# Side-chain chemistry of a minibinder against a DUF4162 protein

A surface that mixes greasy and charged side chains poses a double problem: a binder must cover the former without stranding the latter away from water or a partner. This site, on a DUF4162 domain-containing protein from Bacteroidia, presented that mixture to the strands and loops of a 91-residue minibinder. No experiment supports the structures or binding outcomes described here; all are predictions.

Target sequence: MDEANLCDRIALIQDGAFMKIDTPENIVAAYDQELWAVKSDDMSKLLKDLRANQEVRSCFAFGDTHHITVGKITPLALEAYLKEKGHSDMSIIPIKAGIEDCFMELSEAS

Starting binder: GEVELKPPPGFYIVKINEKVIEKGKLRVIVYELYKDKDLDNFLANIMVVVDKNGNILGMRVHPYSSKEYKVSAKVENNEVVITVEKIKKNQ

Here is the predicted structure of the unmutated complex.
């Protein structure tokens, strides 16, 4: 699969926004990262705590969950870290990427 | 071509990411909306796609299901207009 196609293509915005380069299906199909949706009892603090962990490679606030990609940390180890930070009612679930997640994985420096 | 979002009075916006894609033709800019200046009350993520001339090609808002505020956003006249409404108690 040609990874350059994802970098050269543009996902479009929902709610009737126009498609510029490629379809949502093609862009999502090229996504190759493991993505987790994370929740806790304190979503604002959670955002800060996830972004402070060096094993969290990216963290994207996505409404009622945060979407993260990680290095080598396991869900169990991440849960332990979050418990240490004071979180409860945690949920860490693998999910399929949406178009926004594909945008967040584009790594072109400006 | 810088895109700046103005929060409604009493709210705070932070640009957290900006990526240039399509060989410099497009920029994807990600903002977060908060109720407090300490960034403790997250309200929404707003993602904007602009071309090299600053034209807004698309926008997505992902609001947090706050019990106090309902957040929406739209593009009008090449500007992102953010609306925050306080949620009224049902009856």
């Amino acid at each position: 699969m040609d990874e350059a196609n994802l970098c050269d293509r543009i996902a479009l915005i929902q709610d009737g926004a126009f498609m510029k380069i490629d379809t949502p299906e093609n862009i999502v199909a090229a996504y190759d990262q493991e993505l987790w949706a994370v929740k806790s009892d304190d979503m604002s603090k959670l955002l800060k705590d996830l972004r402070a962990n060096q094993e969290v490679r990216s963290c994207f606030a996505f409404g009622d969950t945060h979407h993260i990609t990680v290095g080598k940390i396991t869900p169990l180890a991440l849960e332990a870290y979050l418990k240490e930070k004071g979180h409860s009612d945690m949920s860490i679930i693998p999910i399929k990427a949406g178009i926004e997640d594909c945008f967040m994985e584009l790594s072109e420096a400006s | 071509g810088e895109v700046e979002l103005k929060p409604p009075p009493g709210f705070y916006i932070v640009k957290i990411n900006e990526k240039v894609i399509e060989k410099g033709k497009l920029r994807v800019i990600v903002y977060e909306l908060y109720k407090d200046k300490d960034l403790d009350n997250f309200l929404a993520n707003i993602m904007v796609v602009v071309d090299k001339n600053g034209n807004i090609l698309g926008m997505r808002v992902h609001p947090y299901s706050s019990k106090e505020y309902k957040v929406s956003a739209k593009v009008e006249n090449n500007e992102v207009v953010i609306t925050v409404e306080k949620i009224k108690k049902n009856q």

Target residues are always labelled as such; all others belong to the binder. Each mutant was built on the running best, and its swaps were carried forward only where stated.

## Mutant 1

Given D to N at position 40 and H to F at position 62, the binder was predicted to bind worse. Loop residue 40 traded its salt bridge with target K48 for a hydrogen bond. Strand residue 62 lost its hydrogen bond to target E100 but reached target M104. The binder also shifted, losing I21's packing, so the cause remained unresolved.

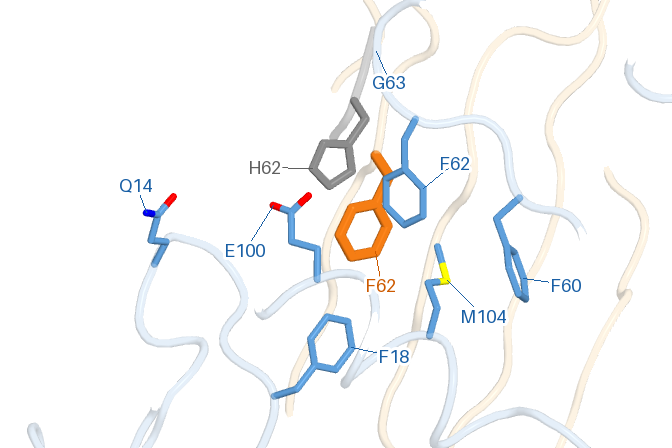
H to F at position 62, with the old side chain gray, the new orange, and target residues including F62, E100 and M104 blue. Only one of the repeated predictions is pictured each time, with dashes for its possible hydrogen bonds; the description keeps to bonds found in a majority of the models.

## Mutant 2

Relative to the running best, K to I at position 19 with I to N at position 21 seemed to disfavor the modelled complex. On the first strand, residue 19 lost its hydrogen bond to the target L106 backbone, while polar N21 gave up hydrophobic contact with target I10 and L106. Either loss may have mattered.

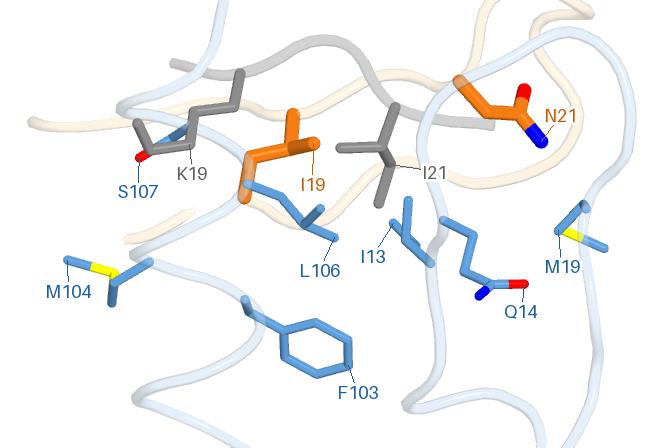
K to I at position 19 and I to N at position 21, near target I13, Q14, L106 and S107.

## Mutant 3

Predicted binding after K to R at position 19 and F to E at position 42 was far worse than that of the running best. No reliable complex emerged. The F42 ring had rested against target S44 and A61, where a carboxylate would plausibly be costly to bury.

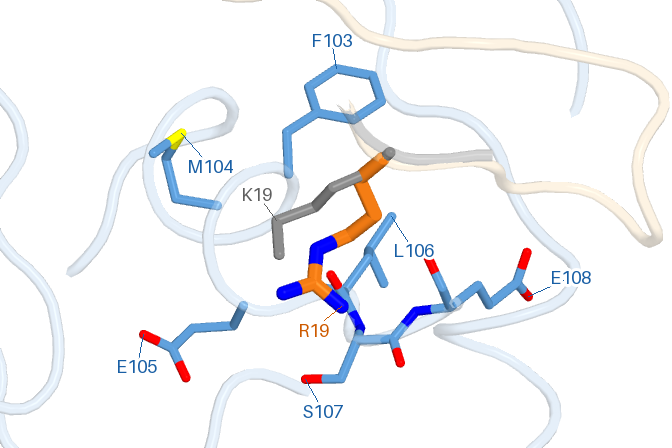
K to R at position 19, overlaid on the earlier pose near target M104 and L106.

## Mutant 4

Computed against the running best, K to M at position 19 with L to Y at position 57 was strongly negative for binding. Methionine could not reproduce lysine's side-chain hydrogen bonding, and tyrosine enlarged a strand residue that had only grazed target F18. The binder could not be placed reliably, leaving both explanations tentative.

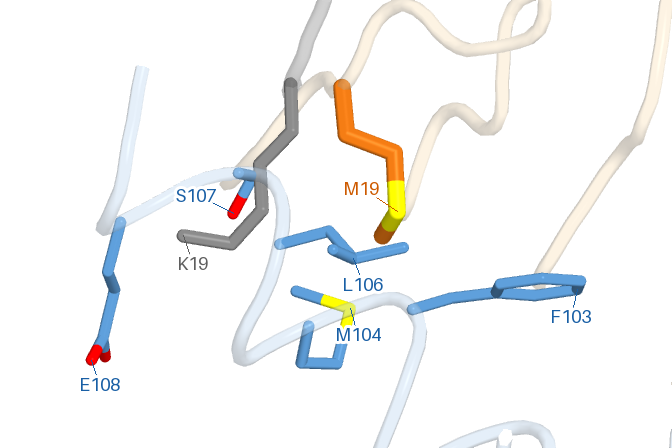
K to M at position 19, near target M104 and L106.

## Mutant 5

With K to R at position 19, E to G at position 22 and H to F at position 62, modelled engagement of the target waned. R19 hydrogen-bonded to target M104 and S107, but bonds from residue 22 to target R9 and from residue 62 to target E100 disappeared. I21 and M47 also lost hydrophobic contacts, which perhaps contributed.

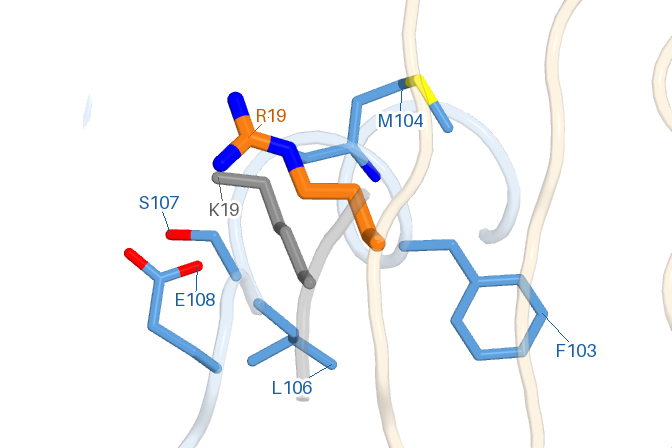
K to R at position 19, near target M104 and S107.

## Mutant 6

Under D to N at position 40 and G to I at position 58, predicted affinity moved upward. N40 replaced the salt bridge with hydrogen bonds to target K48 and, through its own backbone, target S44. On the fourth strand, I58 reached target F103, plausibly burying greasy surface that glycine could not. Neither swap was tested alone, and both were carried forward.

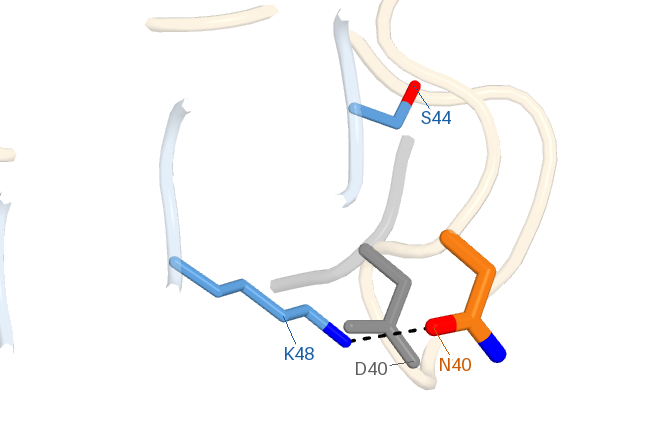
D to N at position 40, beside target S44 and K48.

## Mutant 7

Given N to P at position 41 and L to V at position 57, the binder was expected to bind worse. Neither position made substantial target contact before or after, but neighboring N40 lost its hydrogen bonds to target S44 and K48. Proline's restricted backbone may have distorted that loop.

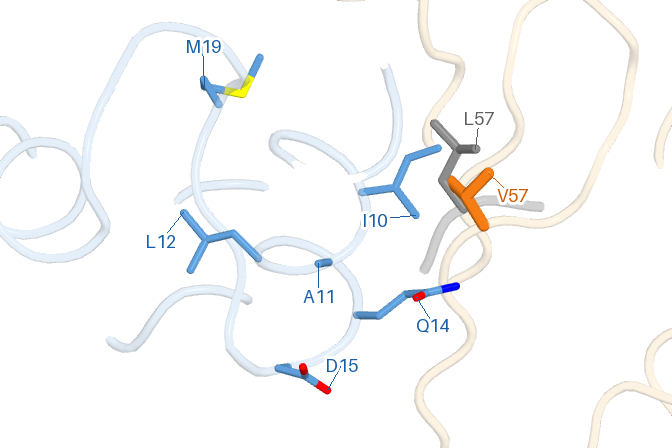
L to V at position 57, with target I10, L12 and Q14.

## Mutant 8

Relative to the running best, L to Q at position 26 with N to I at position 55 seemed to strongly disfavor the computed complex. No dependable arrangement was found. Second-strand L26 had lain against target L12, a hydrophobic partner probably less suited to glutamine; loop residue N55 had lacked a consistent partner.

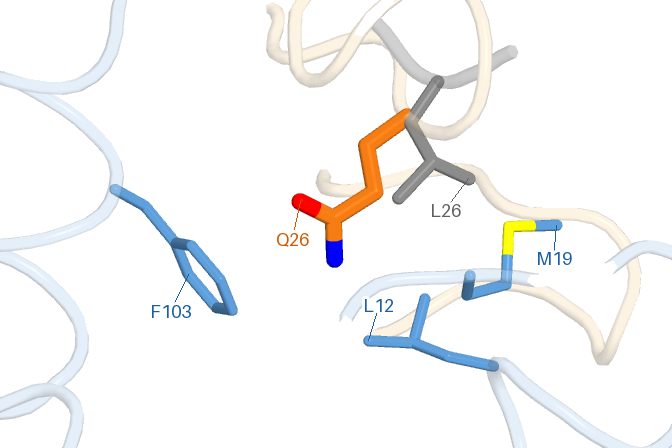
L to Q at position 26, overlaid on the earlier pose near target L12, M19 and F103.

## Mutant 9

Predicted binding after I to F at position 58 and P to L at position 63 was far below that of the running best. The complex was too uncertain to interpret. A ring might have crowded target F103 where isoleucine had fitted, or losing proline might have loosened the backbone near target G63 and D64.

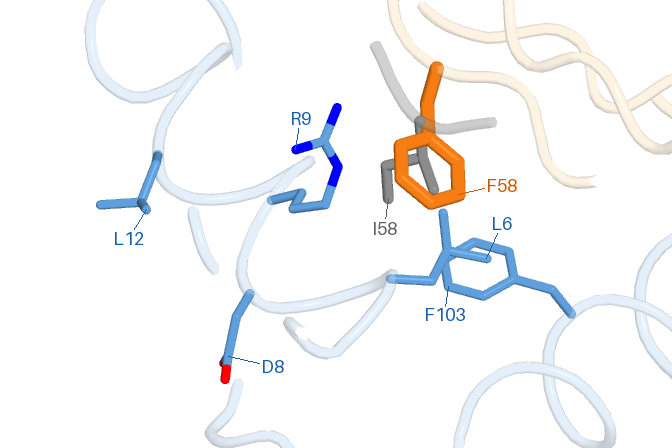
I to F at position 58, near target R9, L12 and F103.

## Mutant 10

The computed outcome of I to R at position 16, K to F at position 19 and I to L at position 21 was roughly flat for binding. Residue 16 left target F60 and approached the like-charged target R51. F19 and L21 both met target F103, while I58 lost it. Gains and losses may have cancelled.

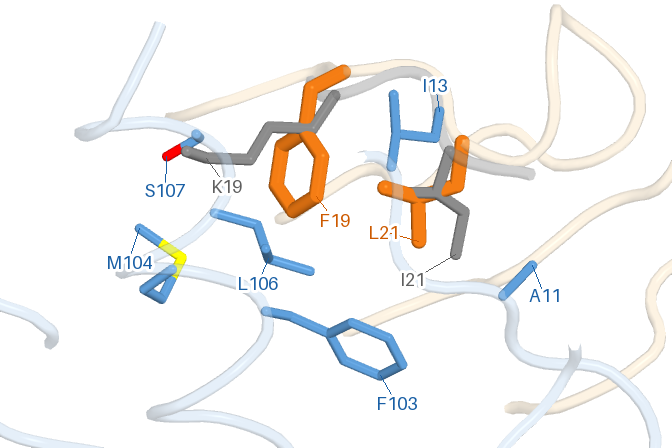
K to F at position 19 and I to L at position 21 near target F103 and S107, with the old binder overlaid on the new pose.

## Mutant 11

With K to V at position 19, E to R at position 22 and M to L at position 47, predicted engagement waned. V19 lacked the hydrogen bond to the target M104 backbone, and R22 only skimmed the surface. Third-strand residue 47 kept target E100 but lost target F103, perhaps because leucine lacks methionine's reach.

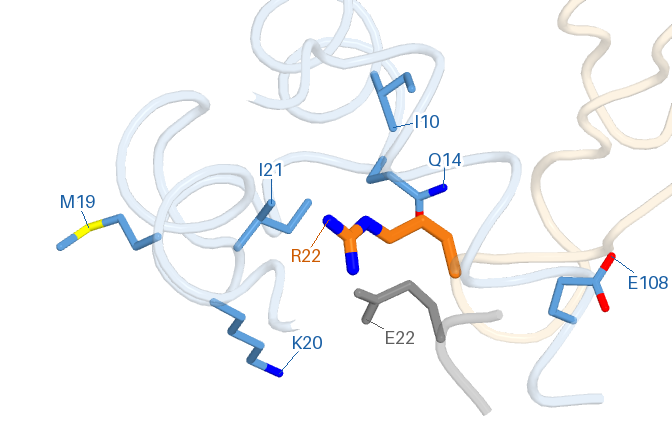
E to R at position 22, near target I10 and I21.

## Mutant 12

Under L to T at position 26 and H to K at position 62, modelled affinity moved downward. The smaller T26 exchanged target L12 for target F18. K62 formed a salt bridge with target E100 but lost the backbone hydrogen bond to target G63. Charge pairing apparently did not offset the other changes.

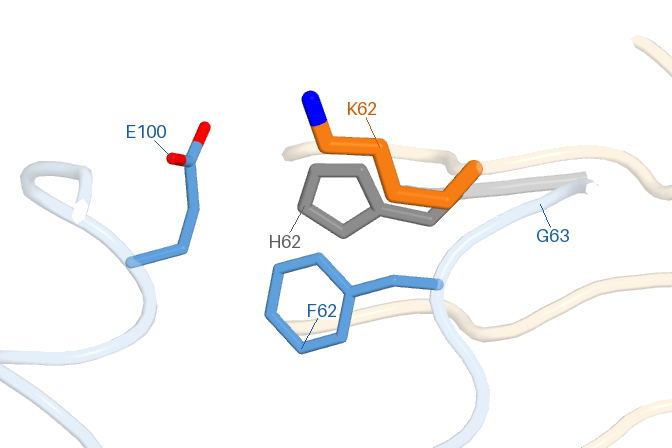
H to K at position 62, beside target F62, G63 and E100.

## Mutant 13

Given E to S at position 22, H to S at position 62 and Y to H at position 64, the binder was predicted to bind far worse. Residue 22 stayed peripheral, and S62 made no hydrogen bond to target G63 or E100. Loop residue 64 retained target M43 but released target G63 and D64. The smaller side chains probably left this patch poorly covered.

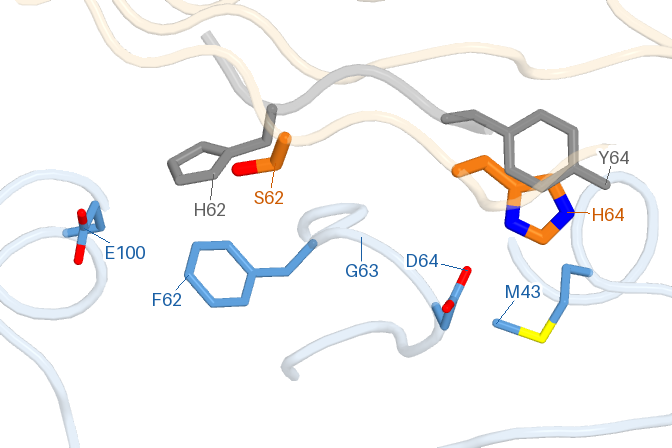
Y to H at position 64 and H to S at position 62, near target M43, G63, D64 and E100.

## Mutant 14

Relative to the running best, E to G at position 22 with V to I at position 49 seemed to favor the modelled complex. Glycine removed an acid that had brushed target E108, possibly easing repulsion. Third-strand residue 49 still met target F103, now with a larger hydrophobic group, although I58 lost that contact. The contacts did not clearly explain the gain. Both swaps were kept.

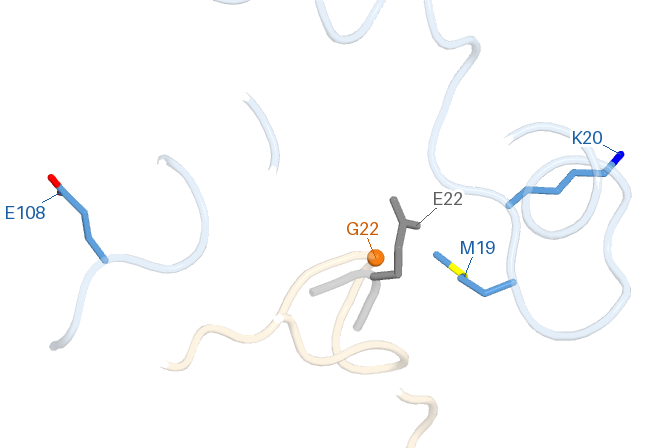
E to G at position 22, with target M19, K20 and E108.

## Mutant 15

Expected binding after E to N at position 18 and L to Y at position 39 was far worse than that of the running best. No trustworthy placement resulted. E18 had lacked a lasting target partner and L39 had only grazed target K48, so the contacts offered no explanation.

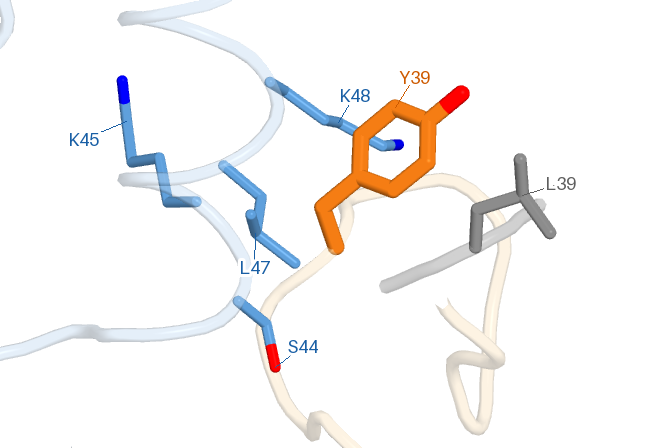
L to Y at position 39, overlaid on the earlier pose near target S44 and K48.

## Mutant 16

Computed against the running best, K to R at position 19, L to Q at position 39 and H to F at position 62 were together positive for binding. Previously marginal, residue 19 now hydrogen-bonded to the target E108 backbone, and the backbone of residue 39 bonded to target K48. F62 traded a hydrogen bond for broader packing across target F62, E100 and M104. All three swaps were kept. R19 and F62 had both appeared in poorer mutants, suggesting that context mattered.

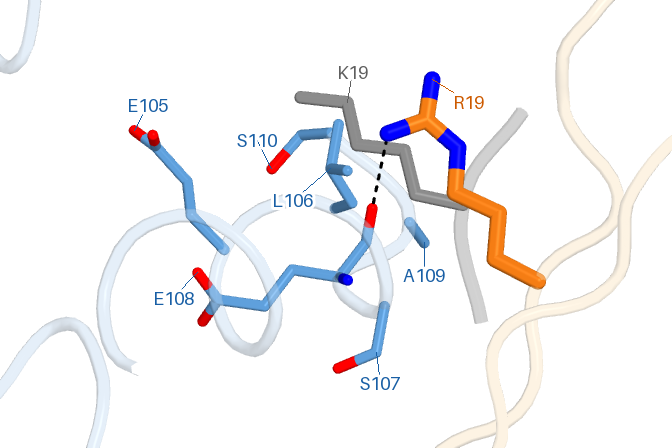
K to R at position 19, near target S107 and E108.

## Mutant 17

With L to I at position 26 and V to I at position 28, predicted engagement persisted essentially unchanged. Residue 26 stayed against target I13. I28 added target L106 while I21 relinquished it, so the hydrophobic contact was probably just redistributed.

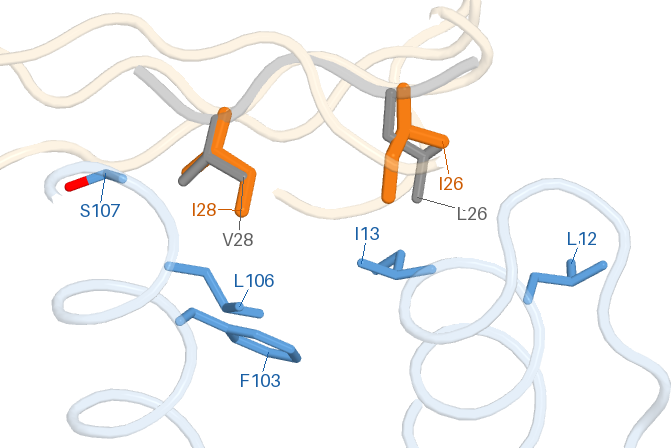
V to I at position 28 and L to I at position 26, near target I13, L106 and S107.

## Mutant 18

Under E to V at position 4, K to R at position 15 and N to G at position 45, predicted affinity moved sharply downward. Positions 4 and 15 had little target contact in either form. Glycine removed N45's packing and hydrogen bond with target A61, and the binder docked differently, suggesting the loss of a third-strand anchor.

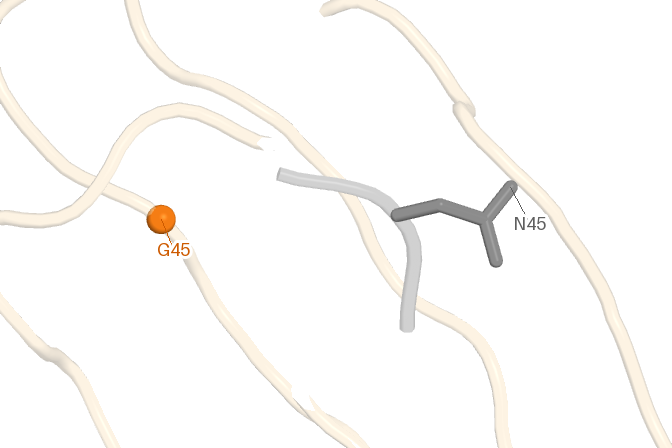
N to G at position 45, with the old binder overlaid on the new pose and no target residue near enough to draw.

## What the target wants from a binder

Mutant 16, which also carried the swaps of mutants 6 and 14, was best overall and was predicted to bind far better than the start.

Final binder: GEVELKPPPGFYIVKINERVIGKGKLRVIVYELYKDKDQNNFLANIMVIVDKNGNILIMRVFPYSSKEYKVSAKVENNEVVITVEKIKKNQ

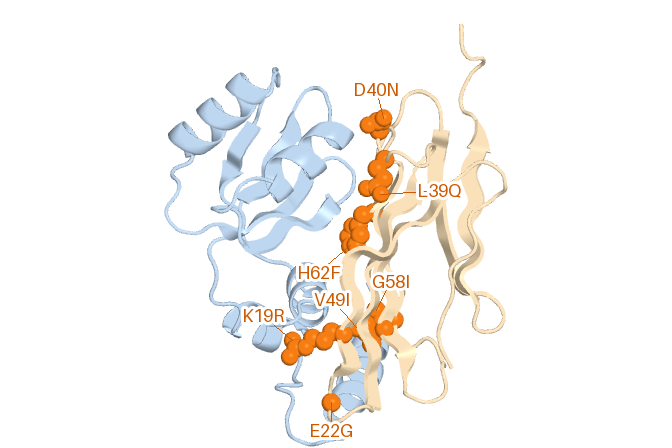
The final complex, with the target pale blue, the binder pale orange and side chains differing from the start as orange spheres.

The predictions favored a hydrophobic center: V30, M47, I49 and I58 over target F60, F103 and M104, flanked by aliphatic residues at positions 21 and 26. Aromatic rings suited positions 42, 62 and 64. Around these, the preferred design paired E32 with target R51 and R60 with target E100. Hydrogen bonds joined loop residues 38 to 40 with target S44 and K48, N45 with target A61, S65 with target D64, and N17 and R19 with target S107 and E108.

The predictions disfavored mutants that put polar residues at positions 21, 26 or 42, shrank residues 45, 62 or 64, introduced proline at 41, or added rings at 39, 57 or 58. Because swaps always came in groups, these preferences remain inferences, and a swap from a poor combination may still deserve testing in another.